Client: The target is a BON domain-containing protein from Cupriavidus: MGGYPAGNQSGAAAPVNPRADPAPMGMAAEMSGATSDRAITMNVKSQLLAEKGLTSSGIQVSTQDGVVRLSGTVKNDSERLTALNATRSVAGVKSVEDAMRVGK
The starting nanobody, numbered sequentially along its chain, is: QVQLVETGGGLVQPGGSLRLSCTASGFSISRYNMTWYRQAPGKQRELVAVIRKDGDYTNYTDSVRGRFTISRDNTKNMVYLQMNSLKPEDTAVYYCNVVGGNSWGQGTQVTVSS

A model of the two together, with the target as the first chain:
Amino acid sequence: MGGYPAGNQSGAAAPVNPRADPAPMGMAAEMSGATSDRAITMNVKSQLLAEKGLTSSGIQVSTQDGVVRLSGTVKNDSERLTALNATRSVAGVKSVEDAMRVGK
Amino acid sequence: QVQLVETGGGLVQPGGSLRLSCTASGFSISRYNMTWYRQAPGKQRELVAVIRKDGDYTNYTDSVRGRFTISRDNTKNMVYLQMNSLKPEDTAVYYCNVVGGNSWGQGTQVTVSS
């Protein structure tokens, strides 16, 4: 169990209102896709921050269509591998692009 | 029913302190790494702090390192965020979650203003 059903996103629905017209299909699909990539990025960042063996602070994370790109600087190859493995473990990640550099 | 409820927010002057609490019900936090996030008006939600399930490791974003302390009490099913040396930039709604969680509570408002 990774989350809660308590719909407390901003603007959580009041239950009794008449339904509005449905959103155009393109808008609903695009919003859903963007929300998923943002959620993946946030979850990857939190997974990386929780990694006990990962002390590097210069890793940048971005996600497009489920593909996560890690860039920036890590301290050594061991932390590079730790970051890659941690990122692959996050739900929704389809693949990981390694653009990190080793540097002190 | 699974819930996370954030409390302890309020209005405070710059340099002040607040302690946020996160109470979990319906599941045991002892199985999960826990996080605090925050969201300022007009900004994206951002990570603040994490604490591992065993309490043996904590980490922070650079903007709060040295000022904020995350802790947990698994026997009370609670997570805390001690916030010291507060700045106007810390003004936000604060949320707790399990690492990787996709459902959010209402959060607790922290306002730092002179």

Consultant: Every structure and change in binding here is a computational prediction, not an observation.

Client: With Y32W/Y57L, would the binder be predicted to hold the target more firmly?

Consultant: No, less firmly. In CDR2, Y57 lies against the target's A50, E51 and K52, while Y32 in CDR1 has no stable contact. The variant cannot be placed reliably, but leucine may cover that patch less well than a broad ring.

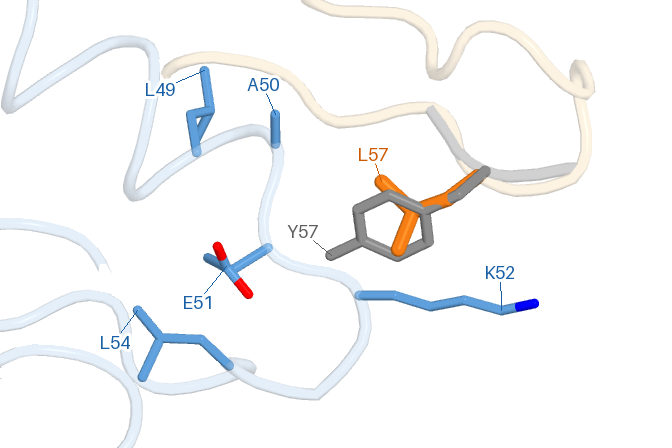
Y57L overlaid on the earlier pose near target A50, E51 and K52, with the old side chain gray, the new one orange and target residues blue. In every panel, a dashed line is a polar contact in that particular model; the text follows the consensus of the predictions, so the two can differ.

Client: Does predicted binding survive Y57K/N102S intact?

Consultant: No, it weakens sharply, and no dependable pose emerges. Lysine replaces the ring with a positive charge near target K52, and serine shortens the CDR3 side chain that hydrogen-bonds to target N43. Either could matter.

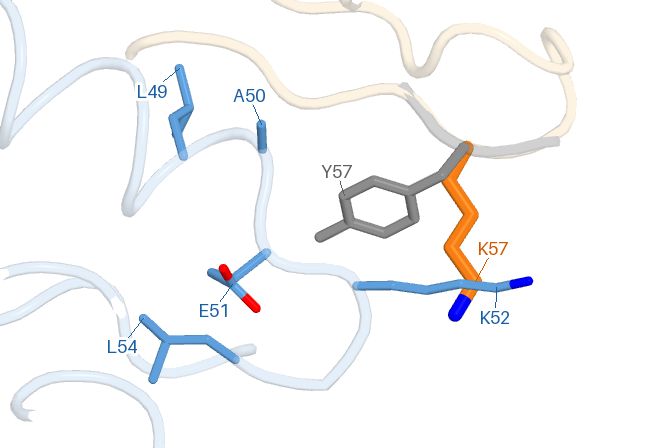
Y57K overlaid on the earlier pose near target A50, E51 and K52.

Client: Tell me what Y57L/G101T does to predicted affinity.

Consultant: It lowers it greatly, leaving the pose uncertain. The ring is gone again, and G101 in CDR3, which only grazes target N43, gains a branched side chain that may restrict the loop.

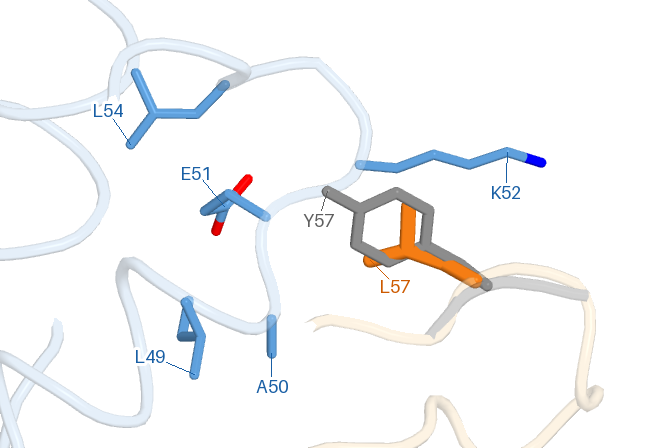
Y57L overlaid on the earlier pose beside target L49 through K52.

Client: In the model, does F27Y/V99L tighten or loosen the complex?

Consultant: It tightens it greatly, and this becomes the running best. In CDR3, V99 rests on target Q47, whereas the longer leucine reaches both S46 and Q47. The binder shifts, its framework Q44 gaining a hydrogen bond to target R38 as its N102 loses the one to N43. Position 27 in CDR1 has no stable contact either way, so leucine is the likelier contributor, though it isn't tested alone.

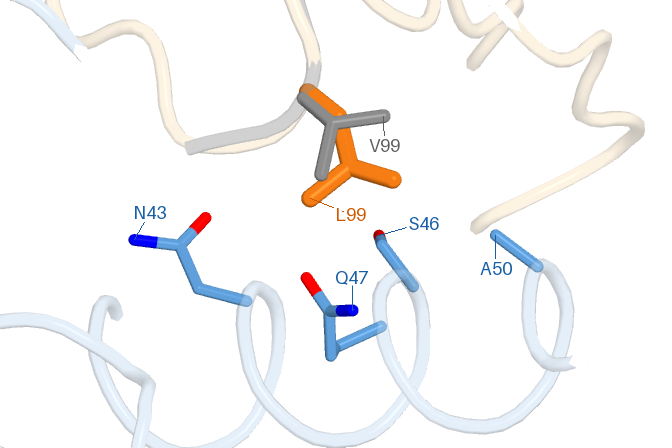
V99L near target S46 and Q47, with the old binder overlaid on the new pose.

Client: Up, down or flat: predicted binding after Y32I/Y57N?

Consultant: Far down, with no trustworthy pose. In the running best, Y57 also hydrogen-bonds to the backbone of target E51. Asparagine is polar but probably too short to supply both that bond and the packing. Y32 has no regular contact to lose.

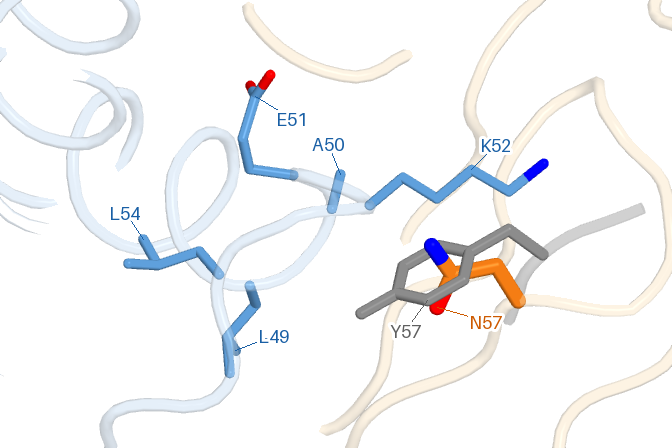
Y57N near target A50, E51 and K52.

Client: Would Y32F/G100D help or hurt the modelled interaction?

Consultant: Hurt, badly. F32 finds target N17, and in CDR3, D100 presses on target N43, which glycine only brushes. But the binder moves and its Q44 loses hold of R38, so the new contacts apparently don't compensate.

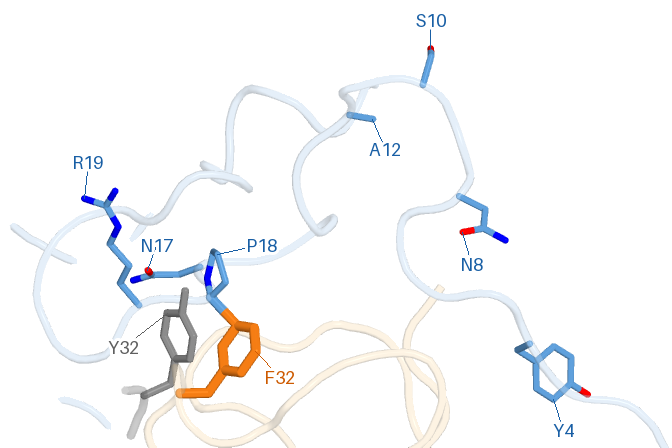
Y32F near target N17, P18 and R19.

Client: Would Y57W/L99V be expected to give a firmer grip?

Consultant: No, a less firm one. Tryptophan covers target A50, E51 and K52, adds G53, and hydrogen-bonds to the backbone of L49 instead of E51. The binder's D56 also settles against K52. However, V99 reaches only S46, and the shifted binder loses its Q44 bond to R38. A large ring seems to fit at 57, but I can't separate the two mutations.

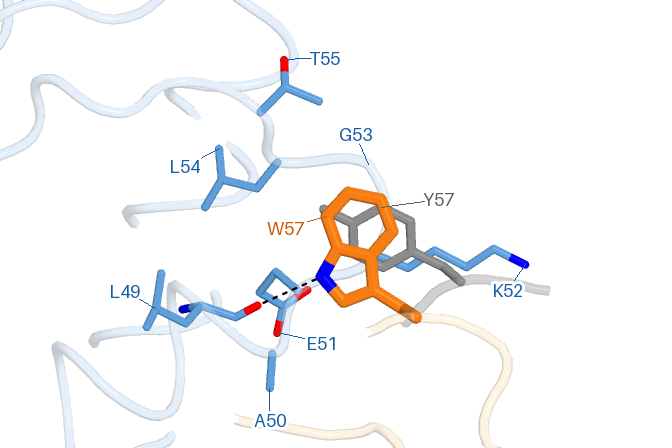
Y57W beside target L49 through G53.

Client: Does binding come through R31S/N59P intact in the model?

Consultant: No, it weakens greatly. In CDR2, N59 hydrogen-bonds to the backbone of target L49. Proline still touches L49 but cannot donate that bond, a plausible cost. The pose shifts, and the binder's Q44 bond to R38 goes too. Position 31 in CDR1 has no lasting contact either way.

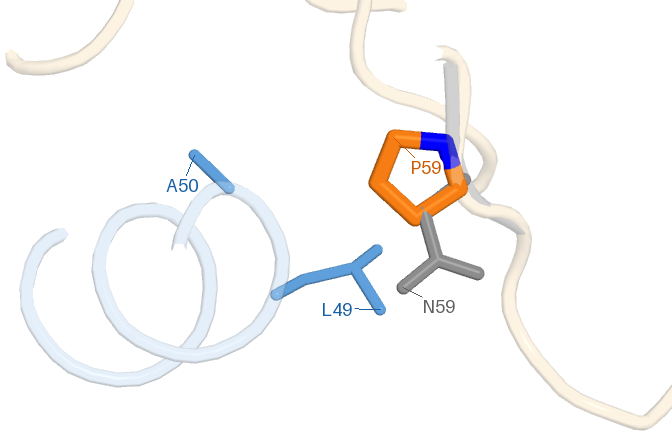
N59P near target L49 and A50, with the old binder overlaid on the new pose.

Client: What does Y57R/N102S do to computed affinity?

Consultant: It lowers it steeply, and the binder has no reliable placement. N102 has no stable contact in the running best, so I suspect the arginine, which trades the ring for a flexible positive side chain near target K52.

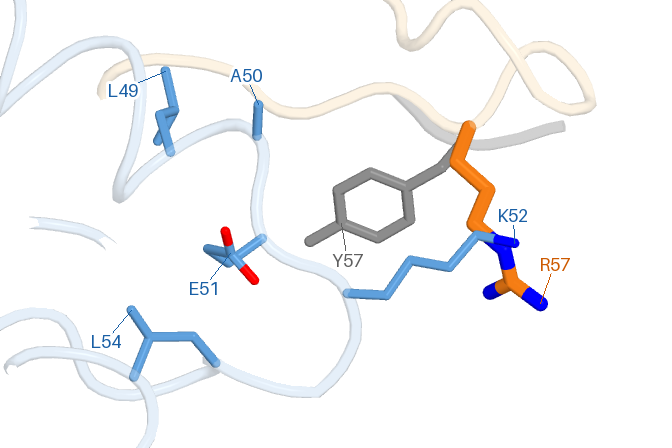
Y57R overlaid on the earlier pose near target A50, E51 and K52.

Client: Does Y32R/L99V tighten or loosen the modelled complex?

Consultant: It loosens it considerably. Valine keeps target S46 but gives up Q47, and the binder shifts, breaking its Q44 bond to R38. R32, like the tyrosine, finds no steady partner. That suggests the length of leucine matters.

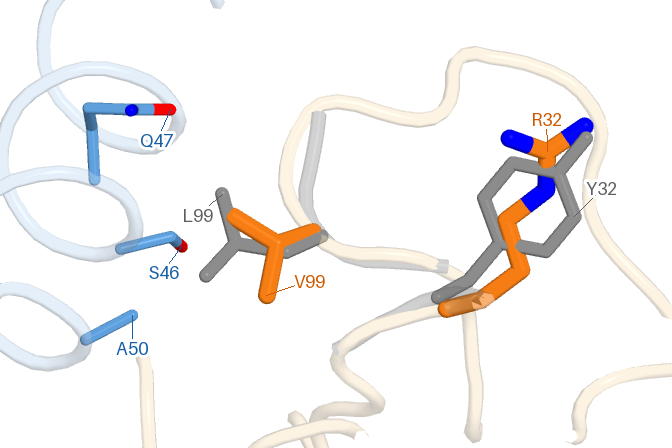
L99V/Y32R with target S46, Q47 and A50, the old binder overlaid on the new pose.

Client: Is predicted binding up, down or flat after R52N/G100T?

Consultant: Well down, without a credible pose. In CDR2, R52 hydrogen-bonds to the backbone of target A50 and lies against target K52, despite their like charges. Asparagine removes that repulsion but may lack the reach. Threonine also adds bulk where G100 skims target N43.

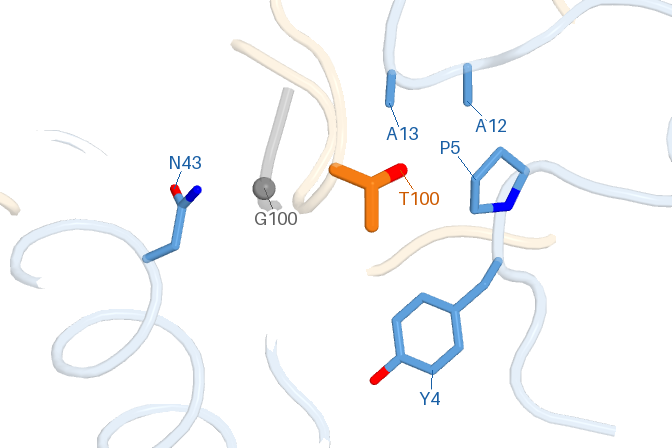
G100T overlaid on the earlier pose near target N43.

Client: Would R31K/G100P be predicted to help or hurt?

Consultant: Hurt, substantially. Neither residue at 31 holds a contact, and proline, like glycine, only grazes target N43. Yet the binder shifts, its L99 leaving Q47 and its Q44 losing the bond to R38. A stiffer CDR3 backbone could be responsible.

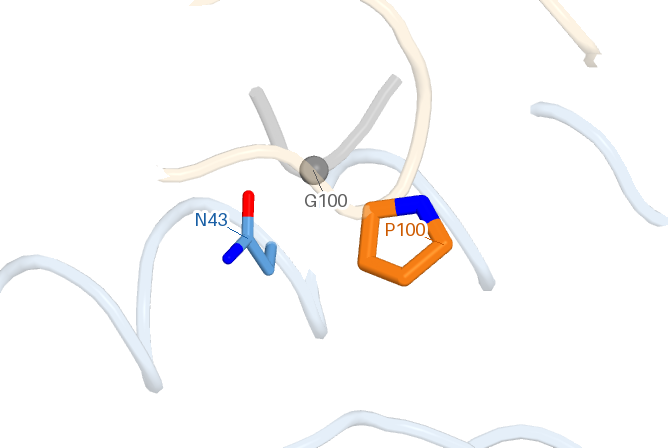
G100P beside target N43.

Client: With R31I/G100D, would the modelled binder hold on more firmly?

Consultant: No, far less firmly. Position 31 still has no stable contact. Aspartate leans on target N43 more than glycine does, but the binder adopts a different pose. Perhaps the earlier arrangement depends on glycine's small size or flexibility.

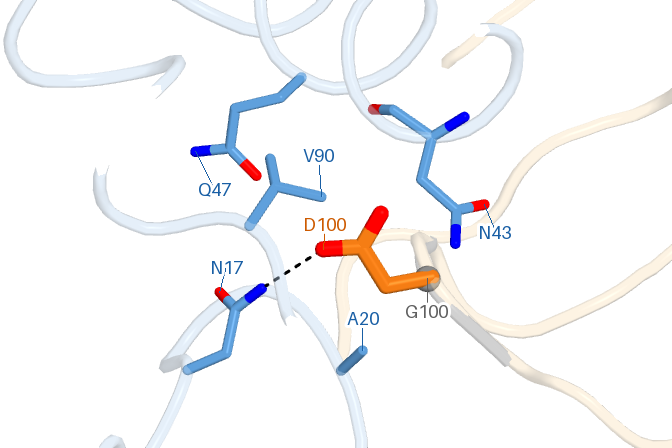
G100D near target N43 and Q47, with the old binder overlaid on the new pose.

Client: Does predicted binding survive L99V/N102S?

Consultant: No, it weakens greatly. The pose shifts and valine again touches target S46 without Q47. Position 102 has no regular contact before or after, which points toward the lost leucine without proving it.

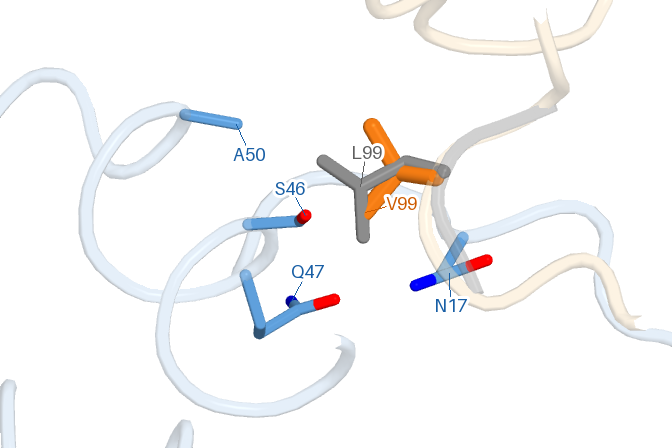
L99V near target S46 and Q47, with the old binder overlaid on the new pose.

Client: Tell me what N33V/L99S does to expected affinity.

Consultant: It lowers it sharply. Serine hydrogen-bonds to target S46 but gives up leucine's packing. In CDR1, N33 skims target A50, whereas V33 meets D21. As the binder shifts, its framework Y37 loses a hydrogen bond to S46 and its L47 leaves target L49. One new polar contact seems a poor exchange.

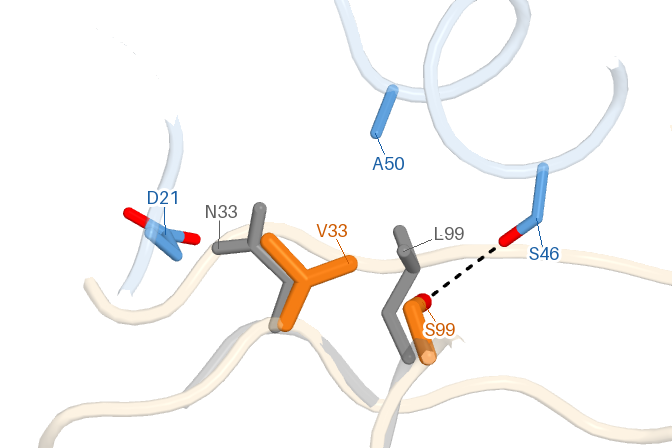
L99S/N33V near target D21, S46 and A50, with the old binder overlaid on the new pose.

Client: In the model, is the complex tighter or looser with R52N/Y57R?

Consultant: Much looser, and its pose is unresolved. This replaces two side chains that hydrogen-bond to the target backbone, at A50 and E51, and pack against target K52. An arginine at 57 apparently cannot stand in for them.

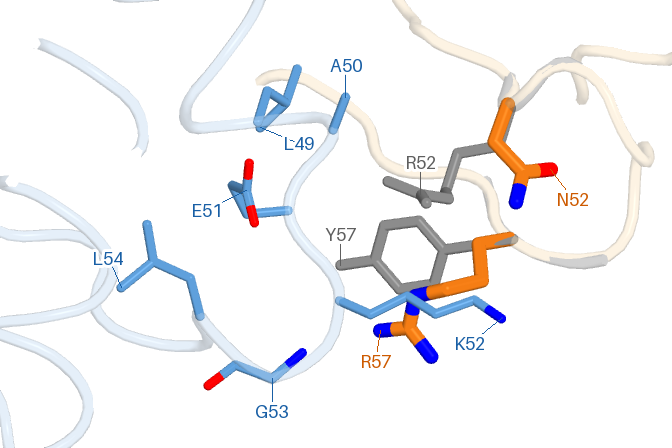
Y57R/R52N overlaid on the earlier pose near target A50, E51 and K52.

Client: Up, down or flat for T35V/K53R in the predictions?

Consultant: Up, and both mutations join the running best. In CDR1, valine swaps threonine's hydroxyl for a methyl and still only brushes target S46. Position 53 in CDR2 stays positive, with no stable contact. The pose shifts, but the contacts don't explain the gain.

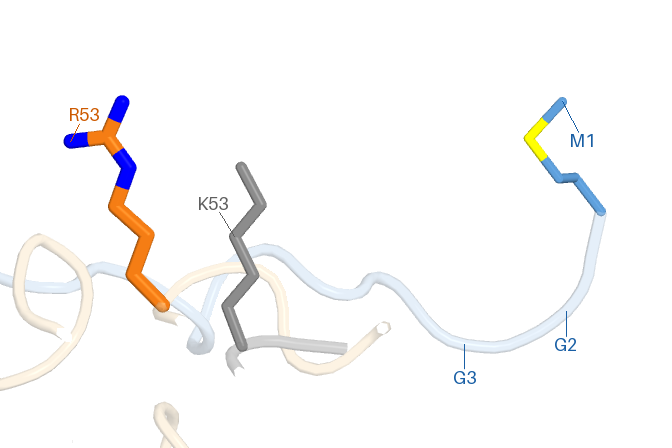
K53R with target M1, G2 and G3.

Client: Would V50L/Y57I help or hurt computed binding?

Consultant: Hurt, severely, with no convincing pose. In CDR2, V50 sits on target L49 and A50, where leucine may be too bulky. Isoleucine at 57 offers neither the ring nor a hydroxyl for the backbone of target E51.

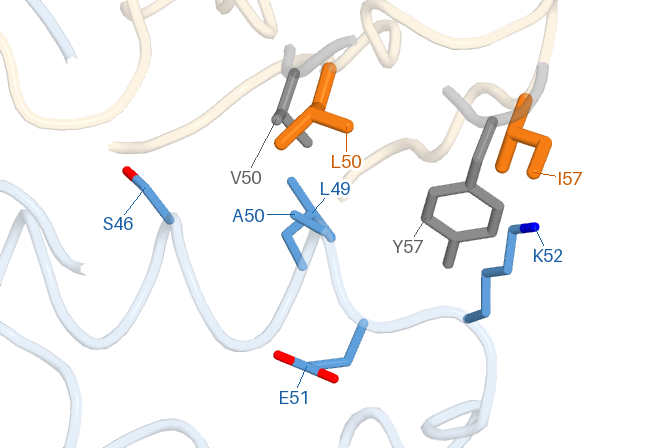
Y57I/V50L near target L49 through K52.

Client: Would Y27F/V35T be predicted to grip more firmly?

Consultant: No, about as firmly as before, so the running best stands. F27 picks up target P24, where tyrosine has no stable contact, and T35 grazes S46 just as valine does. The binder's L4 also meets target M27, and its Y32 and V98 meet A23, without net benefit. Neither Y27 nor V35 looks essential, unless opposing effects cancel.

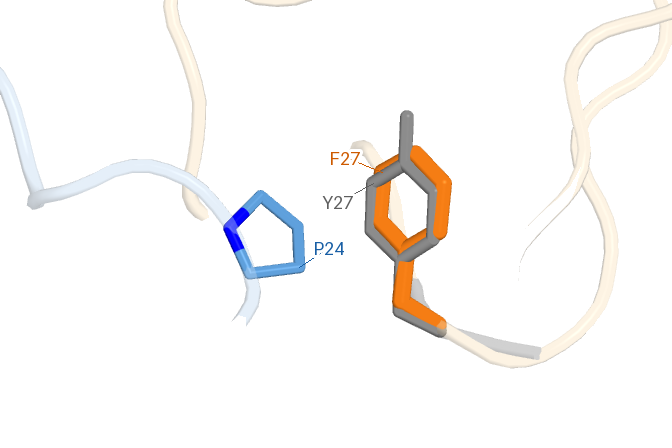
Y27F near target P24, with the old binder overlaid on the new pose.

Client: Which design is best overall?

Consultant: The one carrying F27Y/T35V/K53R/V99L. It is predicted to bind far better than the start, with moderate confidence in its interface: QVQLVETGGGLVQPGGSLRLSCTASGYSISRYNMVWYRQAPGKQRELVAVIRRDGDYTNYTDSVRGRFTISRDNTKNMVYLQMNSLKPEDTAVYYCNVLGGNSWGQGTQVTVSS

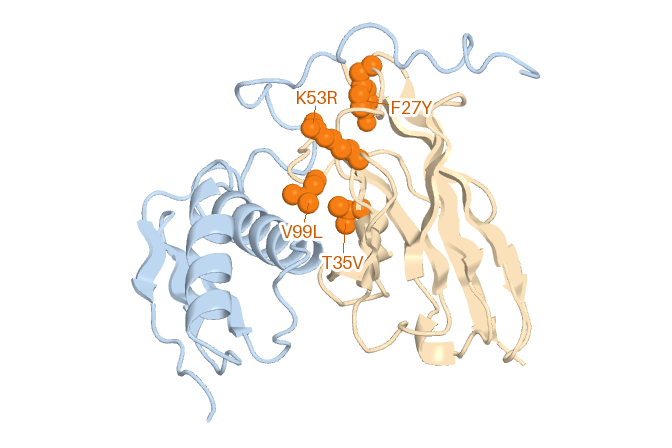
The whole final complex, with the target pale blue, the binder pale orange and side chains that differ from the start as orange spheres.

Client: What does this target want from a binder?

Consultant: The predictions favor covering its helical surface from R38 to A50 and the following loop at E51 and K52. The binder's framework carries much of this: Y37, R45 and W104 pack on target M42, L47 covers K45, S46 and L49, and Y37 and Q44 hydrogen-bond to S46 and R38 respectively.

In CDR2, they favor a compact hydrophobic V50, a negative D56 pairing with target K52, and side chains that hydrogen-bond to the target backbone: R52 to A50, Y57 to E51 and N59 to L49. In CDR3, they favor leucine at 99, long enough to span S46 and Q47, followed by glycine at 100.

They disfavor losing the aromatic ring at 57, shortening 52 or 99, placing proline at 59, and adding a side chain at 100. Because every mutation comes paired with another, these preferences are inferences from the pattern across variants.